The target is a DUF6504 domain-containing protein from a Caldilineaceae bacterium, and the chain used here may be only one domain of it. The binder is a nanobody, a single antibody domain that reaches its target mainly through three loops, CDR1 to CDR3. Both chains are numbered sequentially, so the nanobody's numbers follow no antibody scheme.

Target sequence: MTRLPANPQPIAMTLSSQRRPLRLRWGQHSFVIEQVTDEWQVETDWWLDGGVQHRHYFTVTTAQGALFVIYQDLLADQWFLEQIYD

Starting nanobody sequence: QVQLQESGGGLVQAGDSLRLSCAASGRLFSNNTMGWFRQAPGKEREFVAASGHFRMYDDSVKGRFTISRNNAKNTVYLQMNSLKPEDTAVYYCVAGDFNDYLELRRERGYDYWGQGTQVTVSS

The site is mostly β-strand: the target's Asp38 to Thr44, Arg55 to Tyr57, Val69, Glu82, Gln83 and Tyr85, with Arg3, Asp45, Trp47 and Leu48 contributed by loops. It mixes acidic residues with exposed aromatic and aliphatic ones. In the starting design, the binder's CDR2 ran along one strand, its Arg55, Tyr57 and Asp59 forming backbone-to-backbone hydrogen bonds with the target's Glu43, Gln41 and Glu39, while CDR3 covered the neighboring surface. Every structure here is a computer prediction, and so is every verdict on binding; nothing was measured.

The first mutant carried leucine 102 to glycine, in CDR3, and it scored below the starting design, which remained the running best. Leu102 had packed against the target's Trp40 and Gln83. Glycine could not be placed with confidence, but it has no side chain to offer those residues, which probably explains the drop.

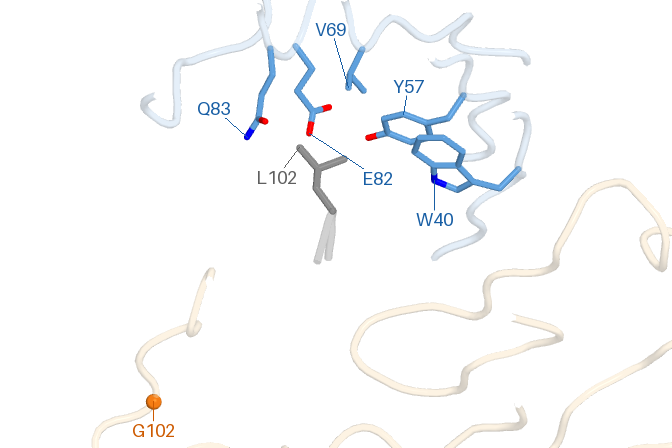
Close-up of leucine 102 to glycine, laid onto the earlier design's pose, with the old side chain gray, the new one orange and the target's Trp40, Tyr57, Val69, Glu82 and Gln83 blue. In every panel, a dashed line is a polar contact in that particular model; only those that persist from model to model count as bonds in the text.

Tyrosine 101 to glycine was then combined with arginine 106 to lysine, both in CDR3. The pair was predicted to bind worse than the running best and was dropped. Tyr101 had hydrogen-bonded to the target's Tyr57 and Glu82 and packed on that same Tyr57, whereas Arg106 only grazed the target's Tyr85. Neither new residue was positioned reliably. Losing the tyrosine side chain is the likelier cause, though this mutant cannot separate the two mutations.

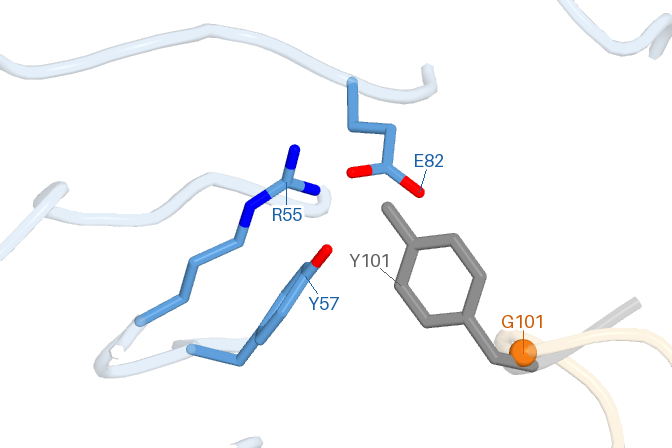
Close-up of tyrosine 101 to glycine, laid onto the earlier design's pose, with the target's Arg55, Tyr57 and Glu82.

Aspartate 59 to serine, in CDR2, came out level with the running best and was not kept. Asp59 had sat close to the target's Glu39, an unfavorable pairing of like charges, but had also hydrogen-bonded to the target's Gln41 and His56. Serine kept the backbone pairing with Glu39 and added side-chain hydrogen bonds to the backbone of Glu39 and Trp40. Relief from repulsion may have been offset by the lost hydrogen bonds.

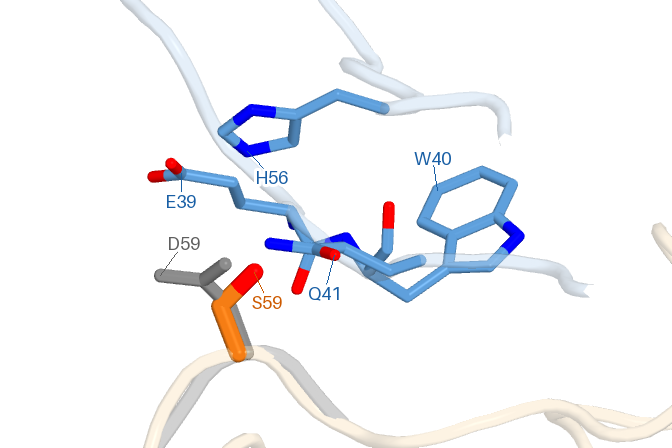
Close-up of aspartate 59 to serine, with the target's Glu39, Trp40, Gln41 and His56.

The next mutant joined leucine 102 to valine with arginine 106 to lysine. It outperformed the starting design in silico by a wide margin and became the running best. Val102 left the target's Trp40 and packed on Val69, Glu82 and Gln83; Lys106 hydrogen-bonded to Tyr85. Nearby, the backbone of the binder's Tyr101 gained a hydrogen bond to Trp40, while Asp100 came near the like-charged Glu82 and Lys62 stopped packing on Glu43. A compact aliphatic side chain may suit the surface around Val69, but the two mutations arrived together and the credit cannot be divided.

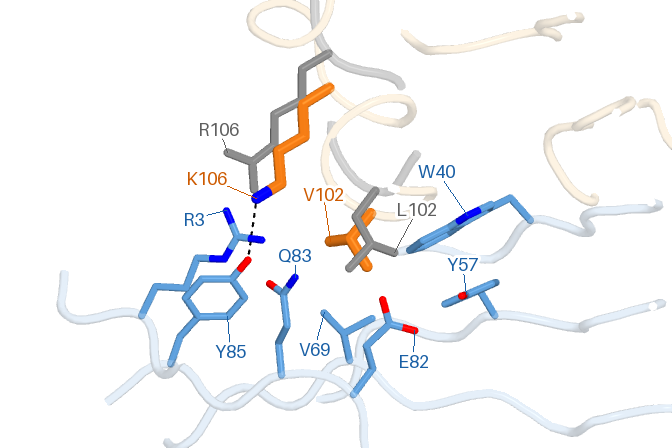
Close-up of leucine 102 to valine and arginine 106 to lysine, with the target's Arg3, Trp40, Tyr57, Val69, Glu82, Gln83 and Tyr85.

Aspartate 59 to serine was made again, now on this new background. This time it was favored by the calculation, and the mutant became the running best. As before, serine kept its backbone pairing and packing with the target's Glu39 and removed a negative charge from beside it; its side chain hydrogen-bonded to the Glu39 backbone. Less repulsion is a plausible reason for the gain, but the contacts do not show why the same mutation had been neutral earlier.

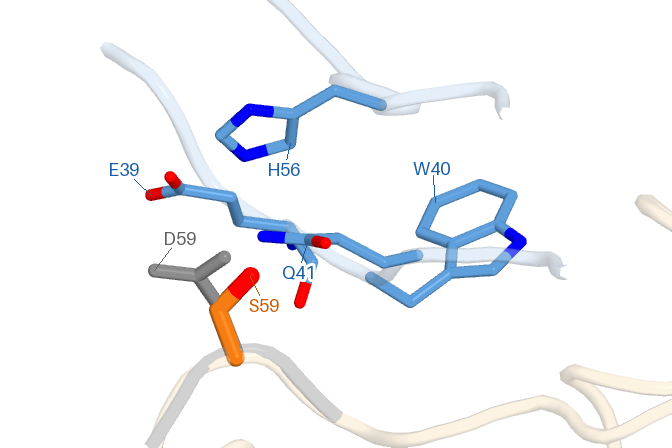
Close-up of aspartate 59 to serine in the later background, with the target's Glu39, Trp40, Gln41 and His56.

Tyrosine 101 to valine was predicted to destabilize the complex relative to the running best, which stood. In that design Tyr101 packed on the target's Val42 and Tyr57, and its backbone hydrogen-bonded to Trp40. Valine kept the packing but not the hydrogen bond, and the binder's Met56 lost its contact with Trp40. Ser59 gained a hydrogen bond to His56, evidently too little to compensate. Valine is smaller and lacks an aromatic ring, which may be what was missed.

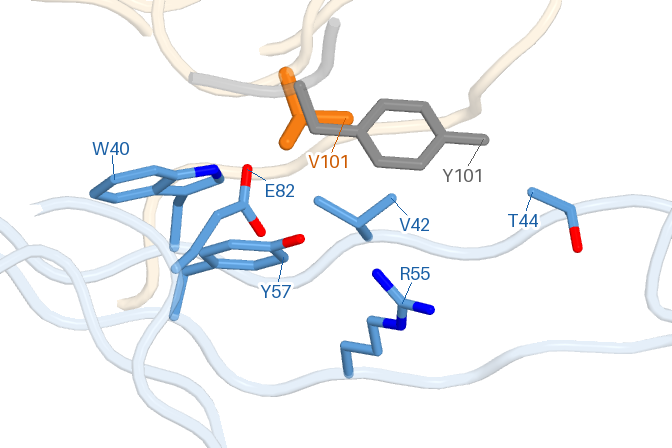
Close-up of tyrosine 101 to valine, with the target's Trp40, Val42, Thr44, Arg55, Tyr57 and Glu82.

Tyrosine 57 to phenylalanine, in CDR2, was paired with arginine 105 to serine, in CDR3. This double mutant scored below the running best and was set aside. Phe57 preserved the backbone pairing with the target's Gln41. Arg105 had formed a salt bridge with Asp38 and packed on both Asp38 and Trp40; Ser105 touched only Trp40. Val102 meanwhile picked up packing on the target's Tyr57. The lost charge pairing is a reasonable suspect, but the tyrosine mutation cannot be excluded.

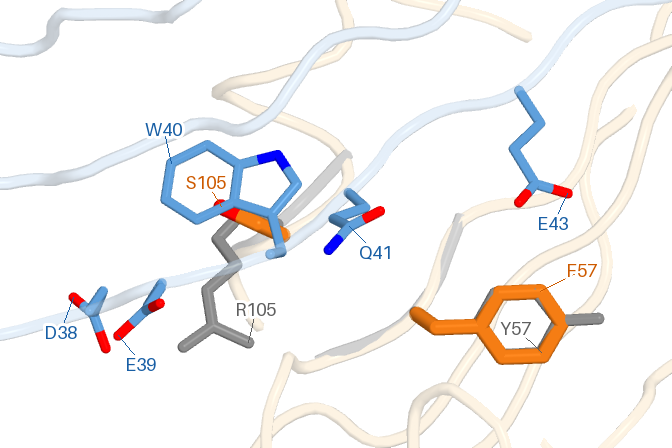
Close-up of arginine 105 to serine and tyrosine 57 to phenylalanine, with the target's Asp38, Glu39, Trp40, Gln41 and Glu43.

With tyrosine 101 to glutamine, the mutant fell far below the running best, which was retained. On paper glutamine did well: it still packed on the target's Val42 and Tyr57 and hydrogen-bonded to Tyr57 and Glu82. However, the backbone hydrogen bond to Trp40 disappeared, Met56 lost Trp40 and Val102 lost Gln83. New contacts from the binder's Arg55 to Glu43 and from Ser59 to His56 did not rescue it. Polar reach apparently did not replace the aromatic ring.

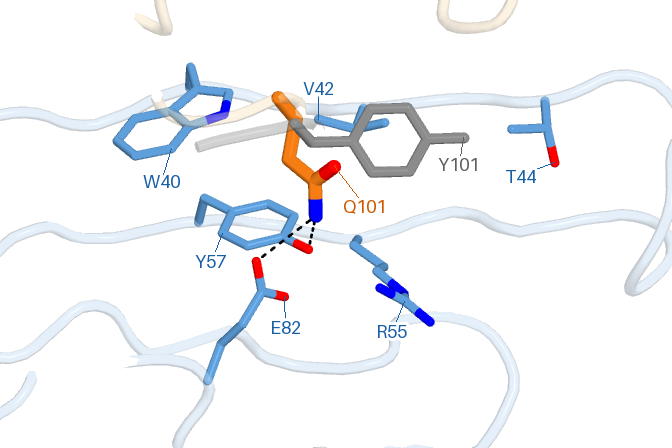
Close-up of tyrosine 101 to glutamine, with the target's Trp40, Val42, Thr44, Arg55, Tyr57 and Glu82.

Arginine 105 to tyrosine was predicted to stabilize the complex, and this mutant became the running best. The salt bridge with the target's Asp38 gave way to a hydrogen bond, while packing on Asp38 and Trp40 persisted. Val102 also gained packing on the target's Tyr57. Tyrosine can offer an aromatic face to Trp40 and still satisfy Asp38 through its hydroxyl, which may be why it outdid arginine's charge.

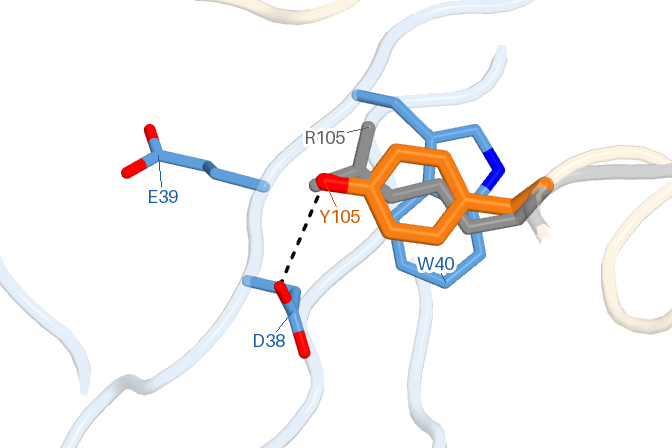
Close-up of arginine 105 to tyrosine, with the target's Asp38, Glu39 and Trp40.

Asparagine 32 to tyrosine, in CDR1, and glutamate 103 to arginine, in CDR3, were tested together and scored about even with the running best, so neither was adopted. Position 32 had no steady contact before or after. Glu103 had formed a salt bridge with the target's Arg3, which arginine, carrying the same charge as Arg3, could not keep. The flat result hints that this salt bridge contributed little, unless Tyr32 masked a loss.

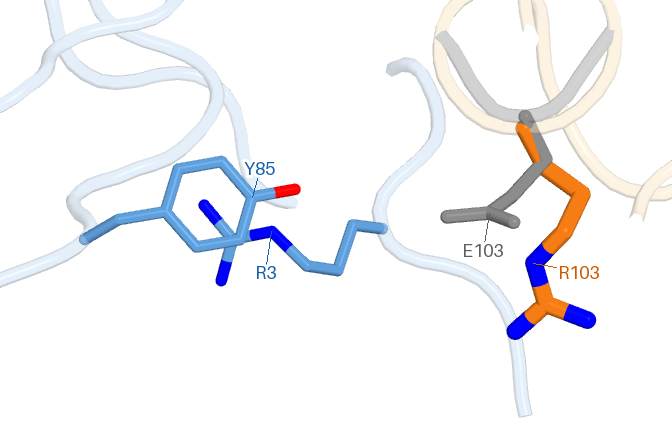
Close-up of glutamate 103 to arginine, with the target's Arg3 and Tyr85.

Aspartate 58 to arginine, in CDR2, left the predicted binding essentially unchanged, and the running best was kept. Asp58 had made only marginal contact with the target's Glu39 and Trp40. Arg58 formed a salt bridge with Asp38, and Ser59 added hydrogen bonds to His56 and to the backbone of Trp40. These contacts look like gains, and they do not explain why the score failed to move.

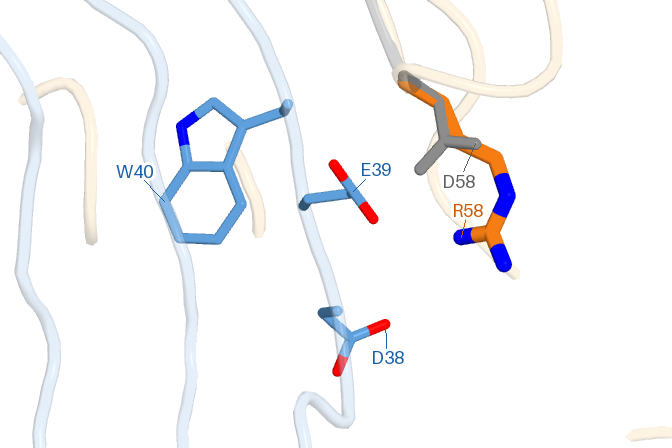
Close-up of aspartate 58 to arginine, with the target's Asp38, Glu39 and Trp40.

Arginine 108 to serine, in CDR3, was neutral in the calculation and was not carried forward. Neither residue had a steady contact with the target, so exchanging a large charged side chain for a small polar one had little to disturb.

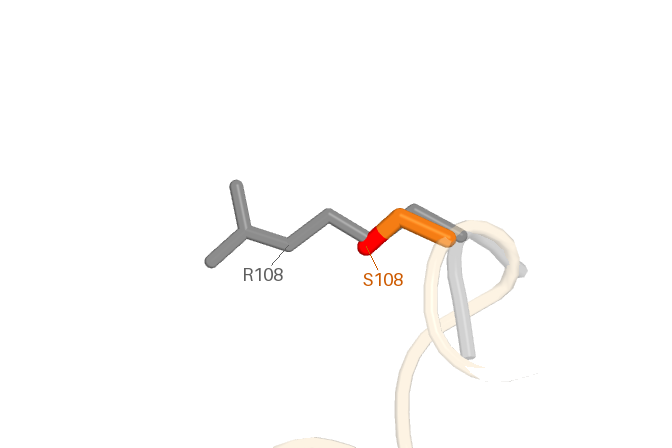
Close-up of arginine 108 to serine, with no target residue close enough to be drawn.

Glycine 96 to alanine, at the start of CDR3, likewise matched the running best without replacing it. The position lay away from the target, and the added methyl group made no contact there.

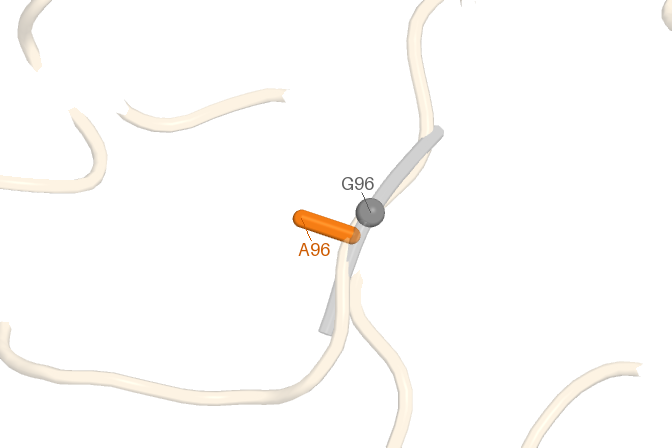
Close-up of glycine 96 to alanine, with no target residue close enough to be drawn.

Leucine 28 to histidine, in CDR1, made no appreciable difference either, and the running best stood. Here too, the side chain had no steady target contact before or after, which fits the result.

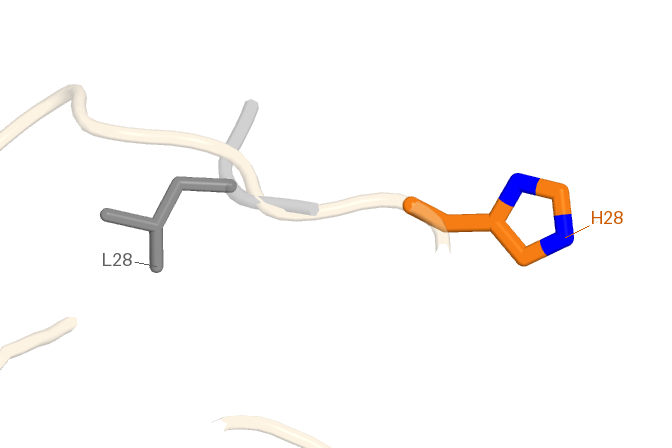
Close-up of leucine 28 to histidine, with the old binder laid onto the new pose and no target residue close enough to be drawn.

Methionine 56 to asparagine, in CDR2, was strongly disfavored by the calculation, and the mutant was rejected. Met56 had packed on the target's Trp40 and Val42, two hydrophobic residues. Asparagine could not be placed confidently, so its contacts are unknown, but a shorter, polar side chain is a poor substitute for methionine on such a surface.

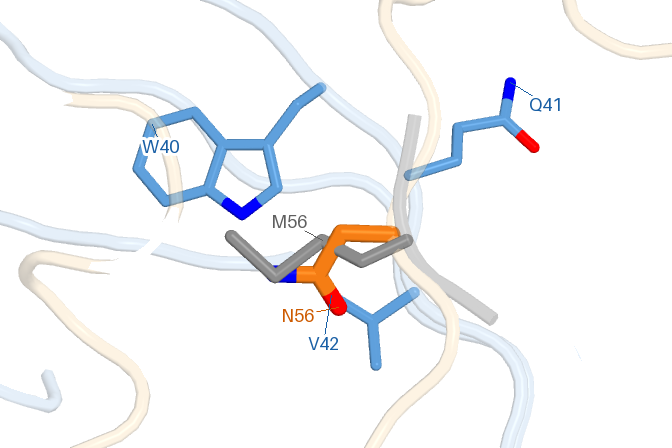
Close-up of methionine 56 to asparagine, with the target's Trp40, Gln41 and Val42.

Tyrosine 101 to aspartate underperformed the running best in silico and was discarded. Asp101 kept packing on the target's Val42 and Tyr57, formed a salt bridge with the target's Arg55 and hydrogen-bonded to Tyr57. Against that, it placed a negative charge near Glu82, and the backbone hydrogen bond to Trp40 was lost. The binder's His53 also lost its backbone pairing with Asp45, and Met56 its packing on Trp40. Repulsion from Glu82, together with the missing ring, may have outweighed the new salt bridge.

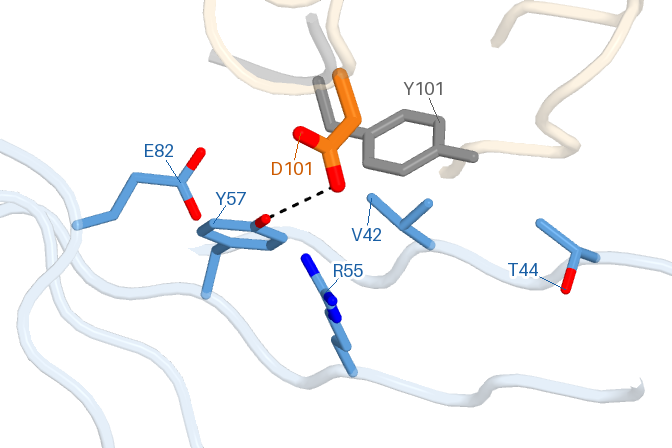
Close-up of tyrosine 101 to aspartate, with the target's Val42, Thr44, Arg55, Tyr57 and Glu82.

Tyrosine 101 to arginine reversed the charge, and it too was predicted to bind worse than the running best, which remained in place. Arginine kept the backbone hydrogen bond to Trp40, packed on the target's Val42, Arg55 and Tyr57, and hydrogen-bonded to Gln53. It also lay near the like-charged Arg55. Elsewhere, Ser59 gained His56 and Val102 exchanged Glu82 for Trp40, while the His53 pairing with Asp45 and the Met56 packing on Trp40 were lost. Size alone evidently did not replace tyrosine, and repulsion from Arg55 may have added to the cost.

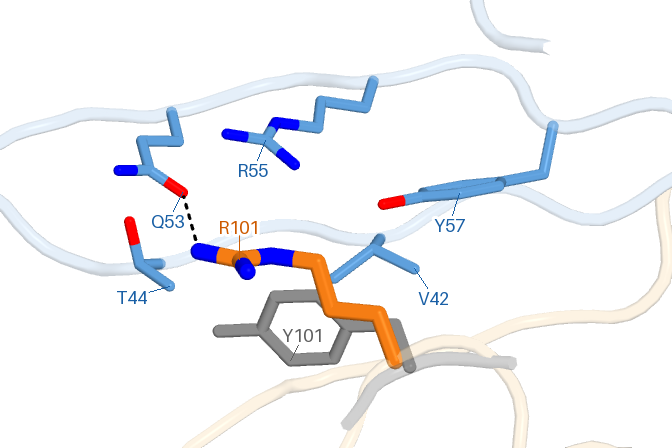
Close-up of tyrosine 101 to arginine, with the target's Val42, Thr44, Gln53, Arg55 and Tyr57.

Methionine 56 to threonine scored far below the running best and was not kept. As with asparagine, the model gave no trustworthy placement for the new residue. Threonine is smaller and more polar than methionine, so it probably covered the target's Trp40 and Val42 less well.

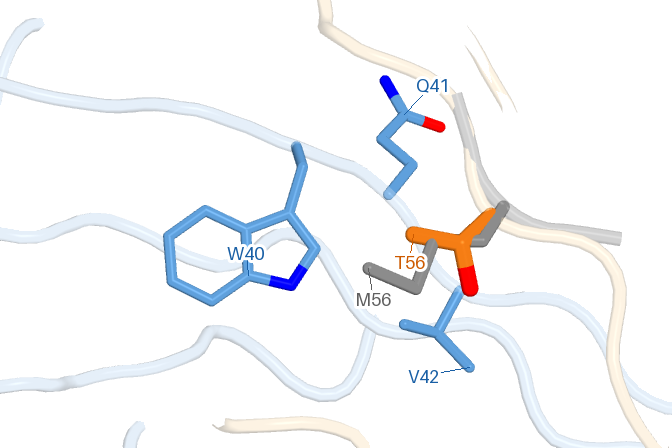
Close-up of methionine 56 to threonine, with the target's Trp40, Gln41 and Val42.

Tyrosine 57 to serine was combined with tyrosine 101 to leucine, and the double mutant was predicted to bind much worse than the running best, which again survived. Ser57 retained the backbone pairing with the target's Gln41. Leu101 still packed on Val42 and Tyr57, but the backbone hydrogen bond to Trp40 vanished and Met56 no longer packed there. Both mutations removed an aromatic ring, and their shares of the loss cannot be separated.

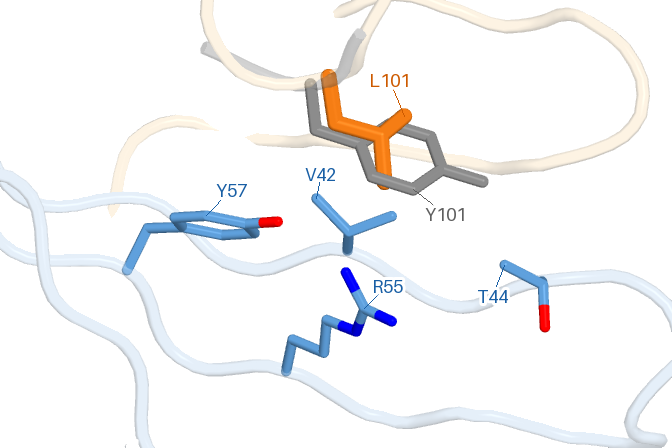
Close-up of tyrosine 101 to leucine, with the target's Val42, Thr44, Arg55 and Tyr57.

The best design overall was therefore the arginine 105 to tyrosine mutant, which also carried valine 102, lysine 106 and serine 59. It scored far above the starting design, although its predicted interface is only moderately confident.

Final nanobody sequence: QVQLQESGGGLVQAGDSLRLSCAASGRLFSNNTMGWFRQAPGKEREFVAASGHFRMYDSSVKGRFTISRNNAKNTVYLQMNSLKPEDTAVYYCVAGDFNDYVELYKERGYDYWGQGTQVTVSS

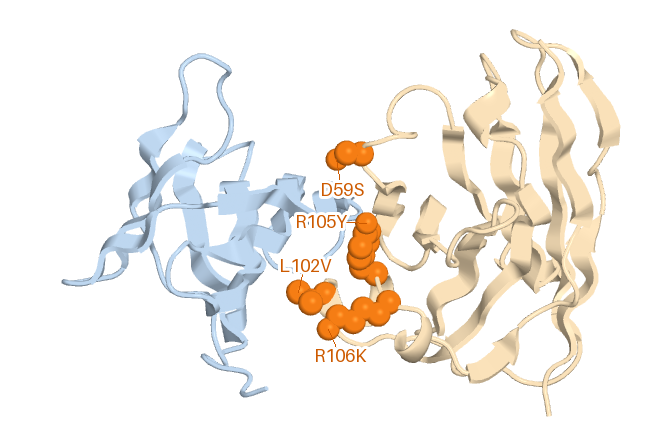
The whole final complex, with the target pale blue, the binder pale orange and the side chains that differ from the start shown as orange spheres.

What this target wants, as far as the predictions go, is a CDR2 that pairs with its strand and a CDR3 that covers the adjoining hydrophobic and aromatic patch. In CDR2, the backbone of the binder's residues 55, 57 and 59 carries the pairing. Between them, position 56 needs a long hydrophobic side chain against Trp40 and Val42; both shorter, polar replacements were heavily penalized. Position 59, beside Glu39, favors small and uncharged serine over aspartate, though the benefit appeared only in the later background.

In CDR3, the predictions favor tyrosine at 101: glycine, valine, glutamine, aspartate, arginine and leucine all fared worse, although glycine and leucine were tested alongside other mutations. Several of these kept packing or gained polar contacts, so a longer list of contacts did not guarantee a better score. Position 102 needs an aliphatic side chain rather than glycine, and valine looked good, but only together with lysine 106. At 105, tyrosine is favored for combining an aromatic ring for Trp40 with a hydrogen bond to Asp38; serine looked poor there, with the caveat of its partner mutation.

The things to avoid are negative charge close to Glu39 or Glu82, and small or polar residues where Trp40 and Val42 need covering. Extra salt bridges at the edge, such as those to Arg3 or Asp38, brought no clear predicted benefit, and changes at positions 28, 96 and 108, away from the target, made little difference.